# Fitting a minibinder to a helical face of a CHAD domain protein

A binder for this site has to cover a chemically mixed surface. The target, a CHAD domain-containing protein from an unclassified Streptomyces, presents helices on which small alanines and glycine lie among larger hydrophobic side chains, with histidines and arginines nearby. The problem is to bury the greasy parts snugly while accommodating the polar ones.

Target sequence: MRTGTVPDTPTPRAARWLGVVRPFLRPLVRPHRRPAPVGPSRAHQLRALVAVLDEAVAAQRPADEAVAACGEPGPPAHGAARCGVQSITLHRLRARLQDLRTTDPDLMTAQAHAARLLAYDLWMLRASMNLAFTARPVDRTEAARVRLNGLGRPADDLRRLRDTLRAELSEA

Starting binder, 65 residues: MSLKEFLDLAEFVKELAEFFKENASKEFIELFLEEVRGYFEGQGFPESLIEELMEELTEIVYGDE

Structure prediction before any mutation:
């Protein structure tokens, strides 16, 4: 357990700052409130999110195949190169996902969840590339273990998330 | 295709090239660079941008000693 002394360095003008900051600590006293920034409707947010997730789900099989190829006996170069290329695809999709304008709390949660699942995919592709450069026989056995733990559950979670949101889109 | 998207992908690919420079043979890196070119061509990015990226990747991998 770490116990550290965090220096408490209050500024000499703390009392003066309290006078300046107090209006911001009492927002109910200020009667004006600006409208929230304009953003897309929930329906538009849902459609945009589902579109990215459709592509992300379609990318899971090629990525899983690339990971599996890194675990095959023999020269690993094509598996590692495929993992590199699939990493580009998944990075692009994660960036598009993160660029979505999401203000609905449930969709923000789904977006964050999907982003974590794509981060796992990227991590797994990197791990598979690392194993592919290993020449020792014991490390090839490790590659077989990685293949057995592949993309499975996170890819299934992504598919289920997409299916849930797609069902919402159909009901609207 | 947007320039912003190309530049983001290019930065990511440069990070991959740095990783492979430290961890992979020159023969593997040449294979990877061929796959990168194919990917960007398949996505329809302008050839002039792809050639600039490939020149940068070559410098990363084969730069001064």
């Amino acid at each position: 357990m770490r116990t550290g002394t965090v220096p408490d360095t209050p500024t000499p003008r703390a009392a003066r700052w309290l006078g300046v900051v107090r209006p911001f600590l009492r927002p109910l006293v200020r009667p004006h409130r600006r409208p929230a920034p304009v953003g897309p409707s929930r329906a538009h947010q849902l459609r945009a999110l589902v579109a990215v997730l459709d592509e992300a789900v379609a990318a899971q099989r090629p990525a899983d195949e690339a990971v599996a190829a890194c675990g095959e006996p023999g020269p690993p170069a094509h598996g590692a190169a495929r993992c590199g290329v699939q990493s580009i695809t998944l990075h692009r999709l994660r960036a598009r996902l993160q660029d979505l304008r999401t203000t609905d709390p449930d969709l923000m949660t789904a977006q964050a969840h999907a982003a974590r699942l794509l981060a796992y995919d990227l991590w797994m592709l990197r791990a598979s590339m690392n194993l592919a450069f290993t020449a020792r026989p014991v490390d090839r056995t490790e590659a077989a273990r990685v293949r057995l733990n592949g993309l499975g559950r996170p890819a299934d979670d992504l598919r289920r998330l997409r299916d849930t949101l797609r069902a919402e889109l159909s009901e609207a | 295709m947007s320039l912003k998207e190309f530049l983001d992908l290019a930065e990511f690919v440069k990070e991959l090239a740095e990783f492979f420079k430290e961890n992979a043979s020159k023969e593997f890196i040449e294979l990877f660079l061929e796959e990168v070119r194919g990917y960007f061509e398949g996505q329809g990015f302008p050839e002039s941008l792809i050639e600039e990226l490939m020149e940068e990747l070559t410098e990363i991998v084969y730069g001064d000693e």

All structures and binding changes here come from a computational model's assessment of predicted interfaces, not from measurement.

The binder meets the target with two helices joined by a loop. Residues numbered up to 65 below are the binder's, and higher numbers are the target's. Each design is built from and compared with the working design, the best so far.

## Around target Phe133 and the binder's loop

Design 1. In the starting binder, Val13 rests on target Ile88, Phe19 lies against Asn130 and Phe133, and Gln43 hydrogen-bonds to Arg92. Is Val13→Ala + Phe19→Met + Gln43→Val favourable or unfavourable for binding?

Result: Strongly favourable, the model predicts, and this becomes the working design. Met19 contacts Arg126, Met129 and Phe133, while Ala13 and Val43 only graze their partners. Leu16 gains Ile88, and helix 2 trades contacts with Ala81 and Gly84 for Ala77 and Ala132. The helices may seat better, but this comparison cannot credit any one substitution.

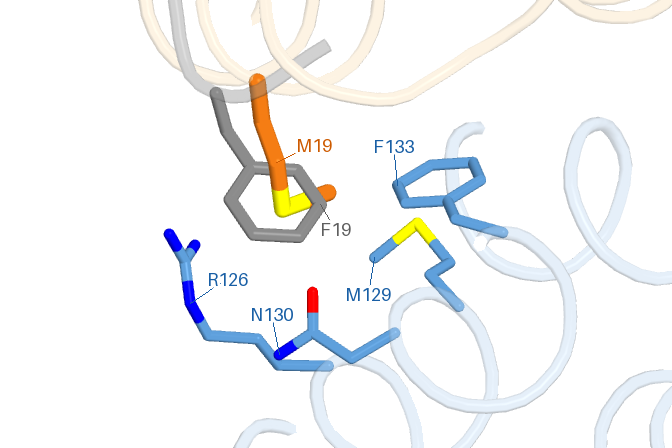
Phe19→Met beside target Arg126, Met129, Asn130 and Phe133, with the old side chain gray, the new one orange and target residues blue. These views use one predicted model apiece and draw its polar contacts as dashes; some don't hold up in repeat predictions, and the text doesn't count them.

Design 2. Phe20 sits against target Ala80, Met129 and Phe133, Glu27 touches Ala77, and Phe32 brushes Ala81 and Gly84. Is the Phe20→Pro + Glu27→Phe + Phe32→Met variant going to bind worse?

Result: Yes, far worse in the prediction, with no reliable placement on the target. Proline removes a large ring and probably disrupts helix 1, though the other substitutions may contribute.

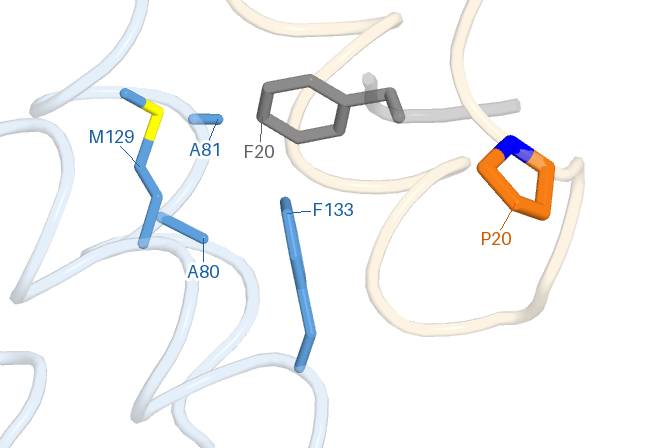
Phe20→Pro, overlaid on the earlier pose, with target Ala80, Ala81, Met129 and Phe133.

Design 3. Ala24, in the loop, leans on target Phe133. How does Ala24→Gly affect the favourability of binding?

Result: Predicted favourability goes up, and Gly24 joins the working design. Glycine hardly reaches Phe133, but Leu16 now meets Met129 and Phe20 meets Ala81. A smaller, more flexible loop residue may let helix 1 settle closer.

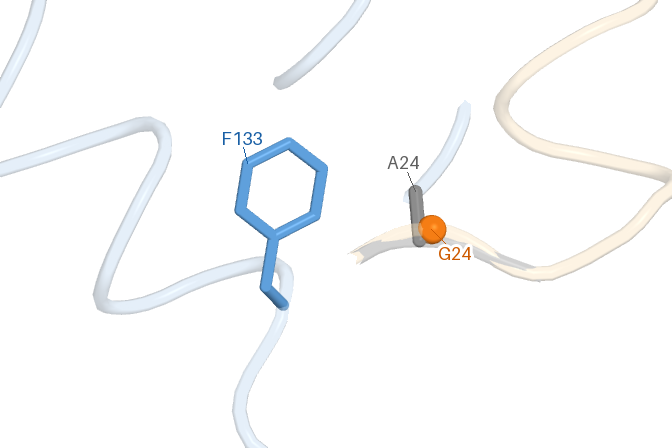
Ala24→Gly next to target Phe133.

## Along both binder helices

Design 4. Tyr39, on helix 2, covers target Val85, Ile88 and Thr89. Were the binder to carry Tyr39→Arg, how would it fare?

Result: Likely much worse than the working design. Arginine keeps Val85 and Ile88 but loses Thr89. New contacts from Val36 and Phe40 to Ile88, and from Val43 to Arg92, do not compensate. This largely nonpolar patch probably suits a broad ring better than a charged chain.

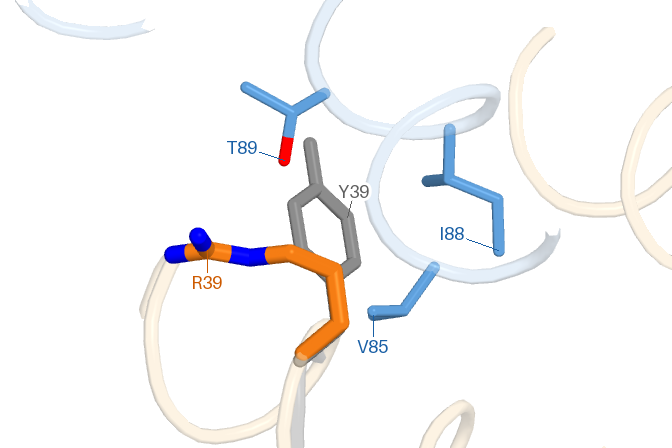
Tyr39→Arg with target Val85, Ile88 and Thr89, the old binder overlaid on the new pose.

Design 5. Asn23, at the end of helix 1, touches target Phe133. Is Asn23→Leu better, worse or a tie?

Result: Worse, by a large predicted margin, so Asn23 stays. Leucine still touches Phe133, but the binder shifts, separating Phe20 from Ala81, Glu27 from Ala77 and Phe28 from Ala132. Asparagine may support the turn into the loop in a way leucine cannot.

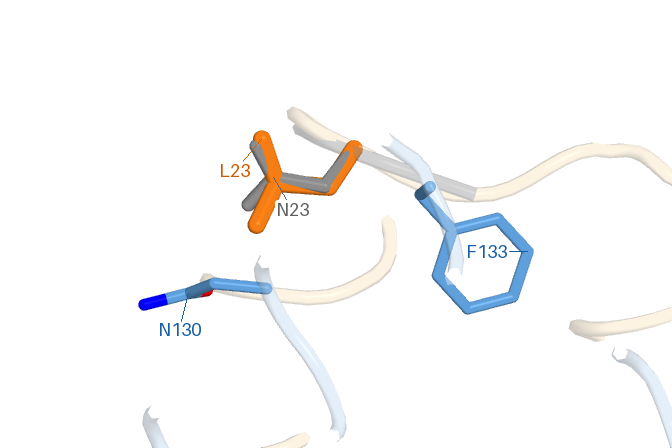
Asn23→Leu near target Asn130 and Phe133, the old binder overlaid on the new pose.

Design 6. Leu9 contacts target Ile88 and Arg92, Phe12 spans Ser87, Ile88 and His91, and Glu27 touches Ala77. Is Leu9→Asn + Phe12→Leu + Glu27→Asn bad news for binding?

Result: Yes, predicted binding suffers badly, and the model cannot settle on a complex. Two of the substitutions reduce the hydrophobic cover over Ile88, a plausible cause, although their effects cannot be separated.

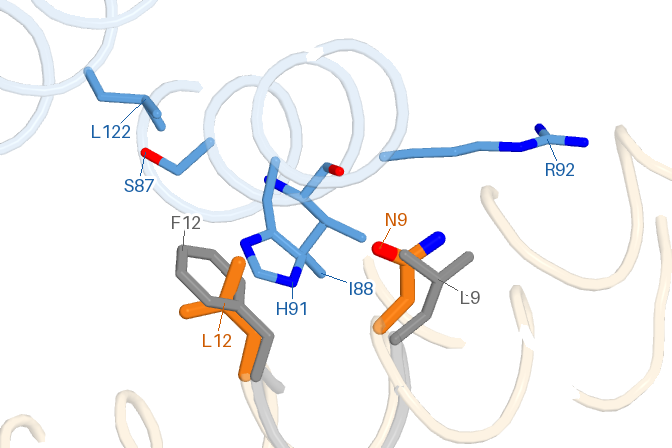
Phe12→Leu and Leu9→Asn, overlaid on the earlier pose, with target Ser87, Ile88, His91, Arg92 and Leu122.

Design 7. Phe20 now contacts target Ala80, Ala81, Met129 and Phe133. Glu27 touches Ala77, and Glu35 lies along Ala81 and Val85. Is Phe20→Asn + Glu27→Ile + Glu35→Gly favourable or unfavourable?

Result: Very unfavourable as modelled, with no trustworthy pose. Asparagine would leave a nonpolar hollow underfilled, and glycine could loosen helix 2. Any of the substitutions may share the blame.

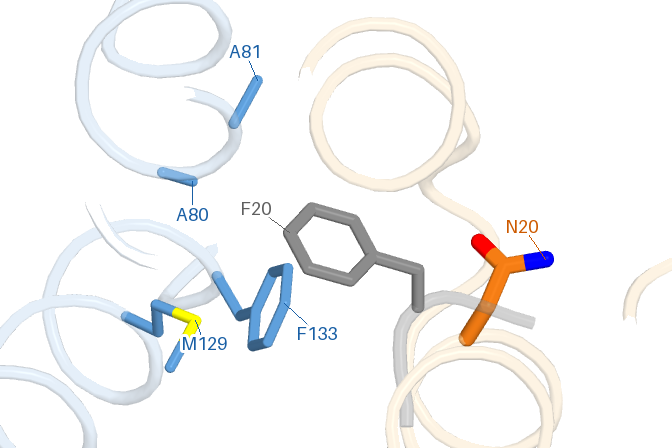
Phe20→Asn, overlaid on the earlier pose, among target Ala80, Ala81, Met129 and Phe133.

Design 8. Leu31, on helix 2, rests against target Ala77 and His78. Is the Leu31→Glu variant going to bind worse?

Result: No, it is expected to bind about equally, and Leu31 is kept. Glutamate holds both contacts and adds a hydrogen bond to His78, while Glu35 loses Val85. The gain may be offset by that loss or by the cost of taking a carboxylate out of water.

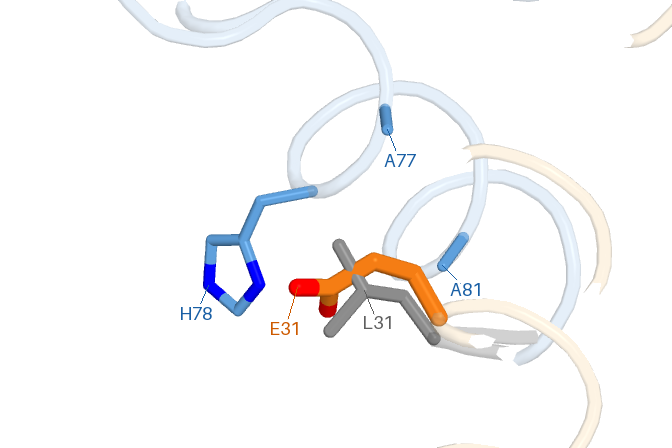
Leu31→Glu beside target Ala77, His78 and Ala81.

## Helix 1 and its neighbours, from target Arg92 to Met129

Design 9. Phe12 lies across target Ser87, Ile88 and His91. What does Phe12→Thr alone do to the favourability of binding?

Result: It falls steeply in the prediction, and the binder's placement becomes uncertain. Threonine is probably too short to cover this surface and is less suited to a helix. This single substitution shows how much the model depends on position 12.

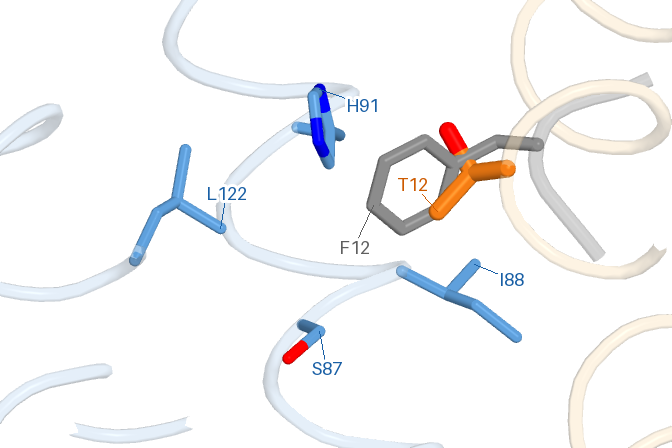
Phe12→Thr with target Ser87, Ile88, His91 and Leu122.

Design 10. Glu5 lies against target Arg92 and forms a salt bridge with it. How would a binder carrying Glu5→Arg fare?

Result: Likely worse than the working design, which keeps its glutamate. Arg5 finds no lasting partner. The charge reversal removes the salt bridge and probably adds repulsion from Arg92 and Arg96.

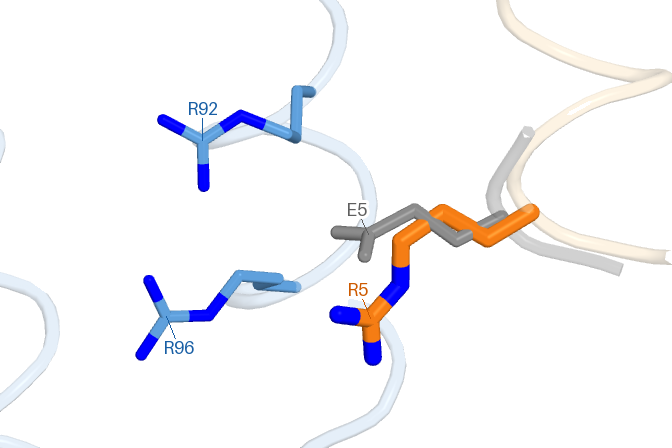
Glu5→Arg near target Arg92 and Arg96.

Design 11. Met1 skims target Arg92, Leu16 nestles against Gly84, Ile88 and Met129, and Gly24 grazes Phe133. Is Met1→Glu + Leu16→Asp + Gly24→Tyr better, worse or a tie?

Result: Far worse by prediction, with no dependable binding arrangement. Burying aspartate in the nonpolar centre is a likely cost, and tyrosine may crowd the loop, but neither is tested alone.

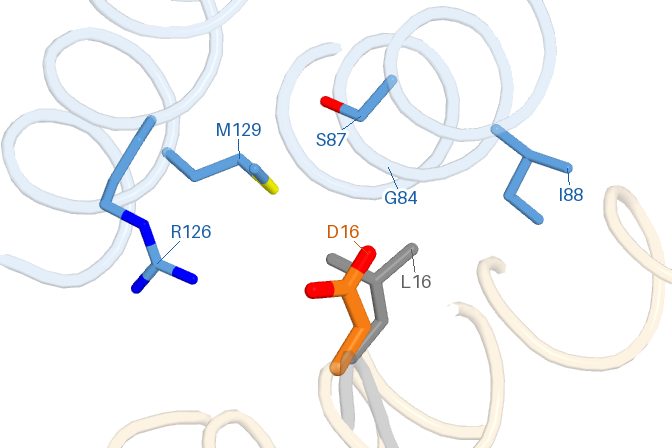
Leu16→Asp, overlaid on the earlier pose, with target Gly84, Ser87, Ile88, Arg126 and Met129.

Design 12. Met19 reaches target Arg126, Met129 and Phe133. Is Met19→Phe, which restores the starting residue, bad news for binding?

Result: Yes, the computed loss is large, so Met19 remains. The ring keeps Met129 and Phe133 but exchanges Arg126 for Asn130. Phe20 also loses Ala81, Glu27 loses Ala77 and Phe28 loses Pro76. Flexible methionine seems to fit where a rigid ring disturbs the surrounding packing, which suggests it contributes to the gain in design 1.

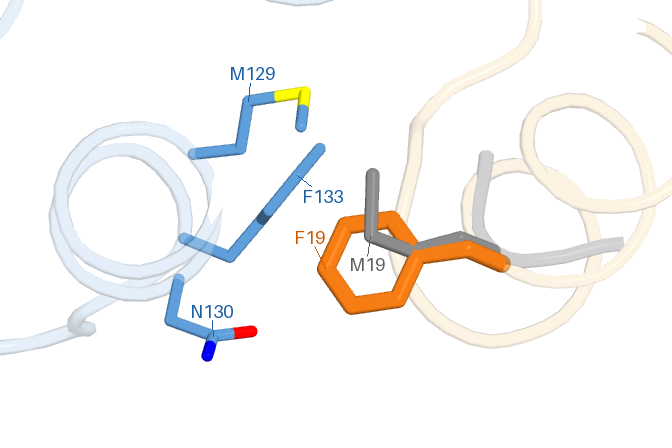
Met19→Phe with target Met129, Asn130 and Phe133, the old binder overlaid on the new pose.

## Around target Ile88 and Arg92, and across to Ala77

Design 13. Glu5 pairs with target Arg92, Tyr39 covers Val85, Ile88 and Thr89, and Phe40 just reaches Ile88. Is Glu5→Trp + Tyr39→His + Phe40→Thr favourable or unfavourable?

Result: Heavily unfavourable in the model, which finds no convincing pose. Losing the acid and shrinking the ring at 39 could both hurt, and Thr40 may weaken the binder's own core.

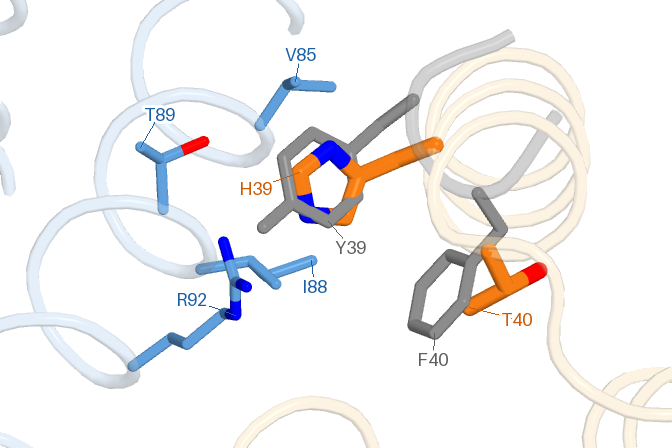
Tyr39→His and Phe40→Thr near target Val85, Ile88, Thr89 and Arg92.

Design 14. Glu5 bridges to target Arg92, Asp8 hydrogen-bonds to His91, and Phe40 brushes Ile88. Is the Glu5→Tyr + Asp8→Leu + Phe40→Val variant going to bind worse?

Result: Yes, it is predicted to bind much worse. Tyr5 meets Ala95 and Arg96 and hydrogen-bonds to Asp99, and Tyr39 gains a hydrogen bond to Arg92. However, Leu8 only skims His91 and Ala95, Val40 has no stable target contact, and Leu9 leaves Arg92. The new interactions apparently cannot replace the lost acid pairings and packing.

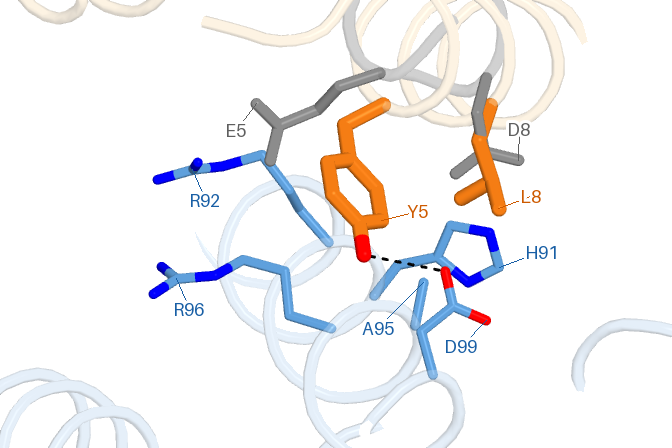
Glu5→Tyr and Asp8→Leu with target His91, Arg92, Ala95, Arg96 and Asp99.

Design 15. Leu9 fits against target Ile88 and Arg92. How does Leu9→Tyr affect the favourability of binding?

Result: Predicted favourability drops sharply, leaving no well-defined complex. Tyrosine may be too bulky here. Asparagine also appears in a poorly scoring design, consistent with a need for a medium-sized nonpolar side chain.

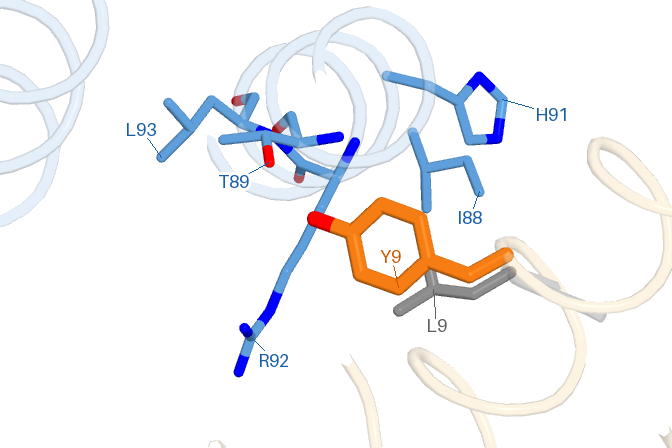
Leu9→Tyr, overlaid on the earlier pose, among target Ile88, Thr89, His91, Arg92 and Leu93.

Design 16. Glu27 touches target Ala77, while Phe40 and Val43 lightly touch Ile88 and Arg92 respectively. Were the binder to carry Glu27→Tyr + Phe40→Leu + Val43→Leu, how would it fare?

Result: Likely worse than the working design. Tyr27 keeps Ala77, Leu40 makes no persistent target contact, and Leu43 still only grazes Arg92. That arginine gains a hydrogen bond from Tyr39 but loses its packing and salt bridge with Glu5, which may explain the decline.

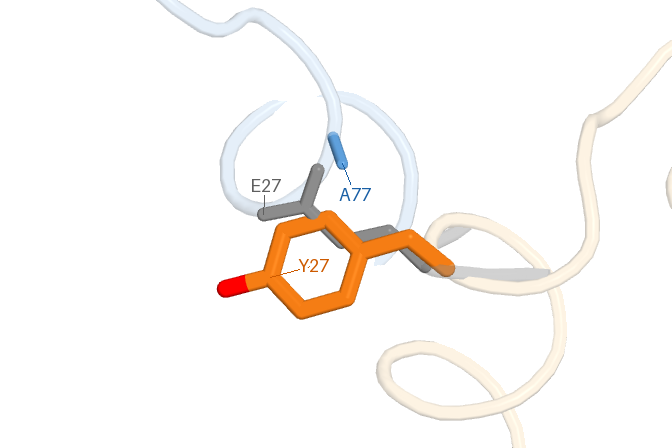
Glu27→Tyr beside target Ala77.

## What this target wants from a binder

The best overall is design 3, carrying Val13→Ala + Phe19→Met + Ala24→Gly + Gln43→Val. It has a confidently modelled interface and is predicted to bind far better than the starting binder.

Final sequence: MSLKEFLDLAEFAKELAEMFKENGSKEFIELFLEEVRGYFEGVGFPESLIEELMEELTEIVYGDE

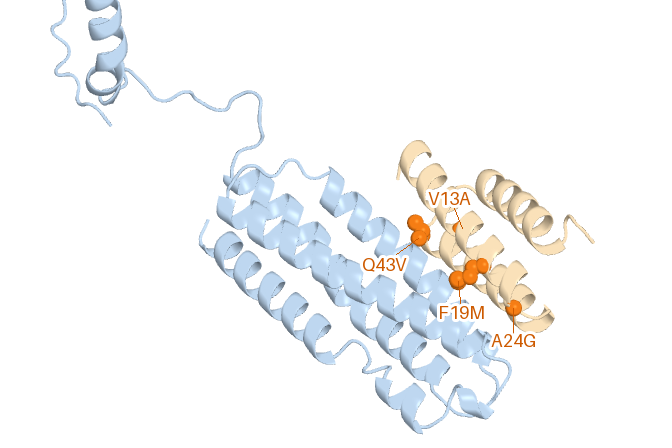
The whole final complex, with the target pale blue, the binder pale orange and side chains that differ from the start as orange spheres.

The predictions favour a fitted hydrophobic stripe on helix 1: medium-sized Leu9 and aromatic Phe12 over target Ile88, and flexible Met19 against Arg126, Met129 and Phe133. Leu16 and Phe20 fill the nonpolar space between the target's helices, though they are changed only alongside other positions. On helix 2, the predictions favour the ring of Tyr39 over Val85, Ile88 and Thr89. Phe28, never varied, contacts Pro76, Ala77, Ala80, Ala132 and Phe133.

At the edges, the model prefers acidic Glu5 facing Arg92, and Asn23 and Gly24 at the turn beside Phe133. Asp8 supplies a hydrogen bond to His91, and position 31 accepts either leucine or glutamate.

The predictions argue against arginine at 5 or 39, large rings at 9 or 19, a small polar residue at 12 and leucine at 23. Less directly, they also discourage polar residues at 16 and 20, and proline within helix 1.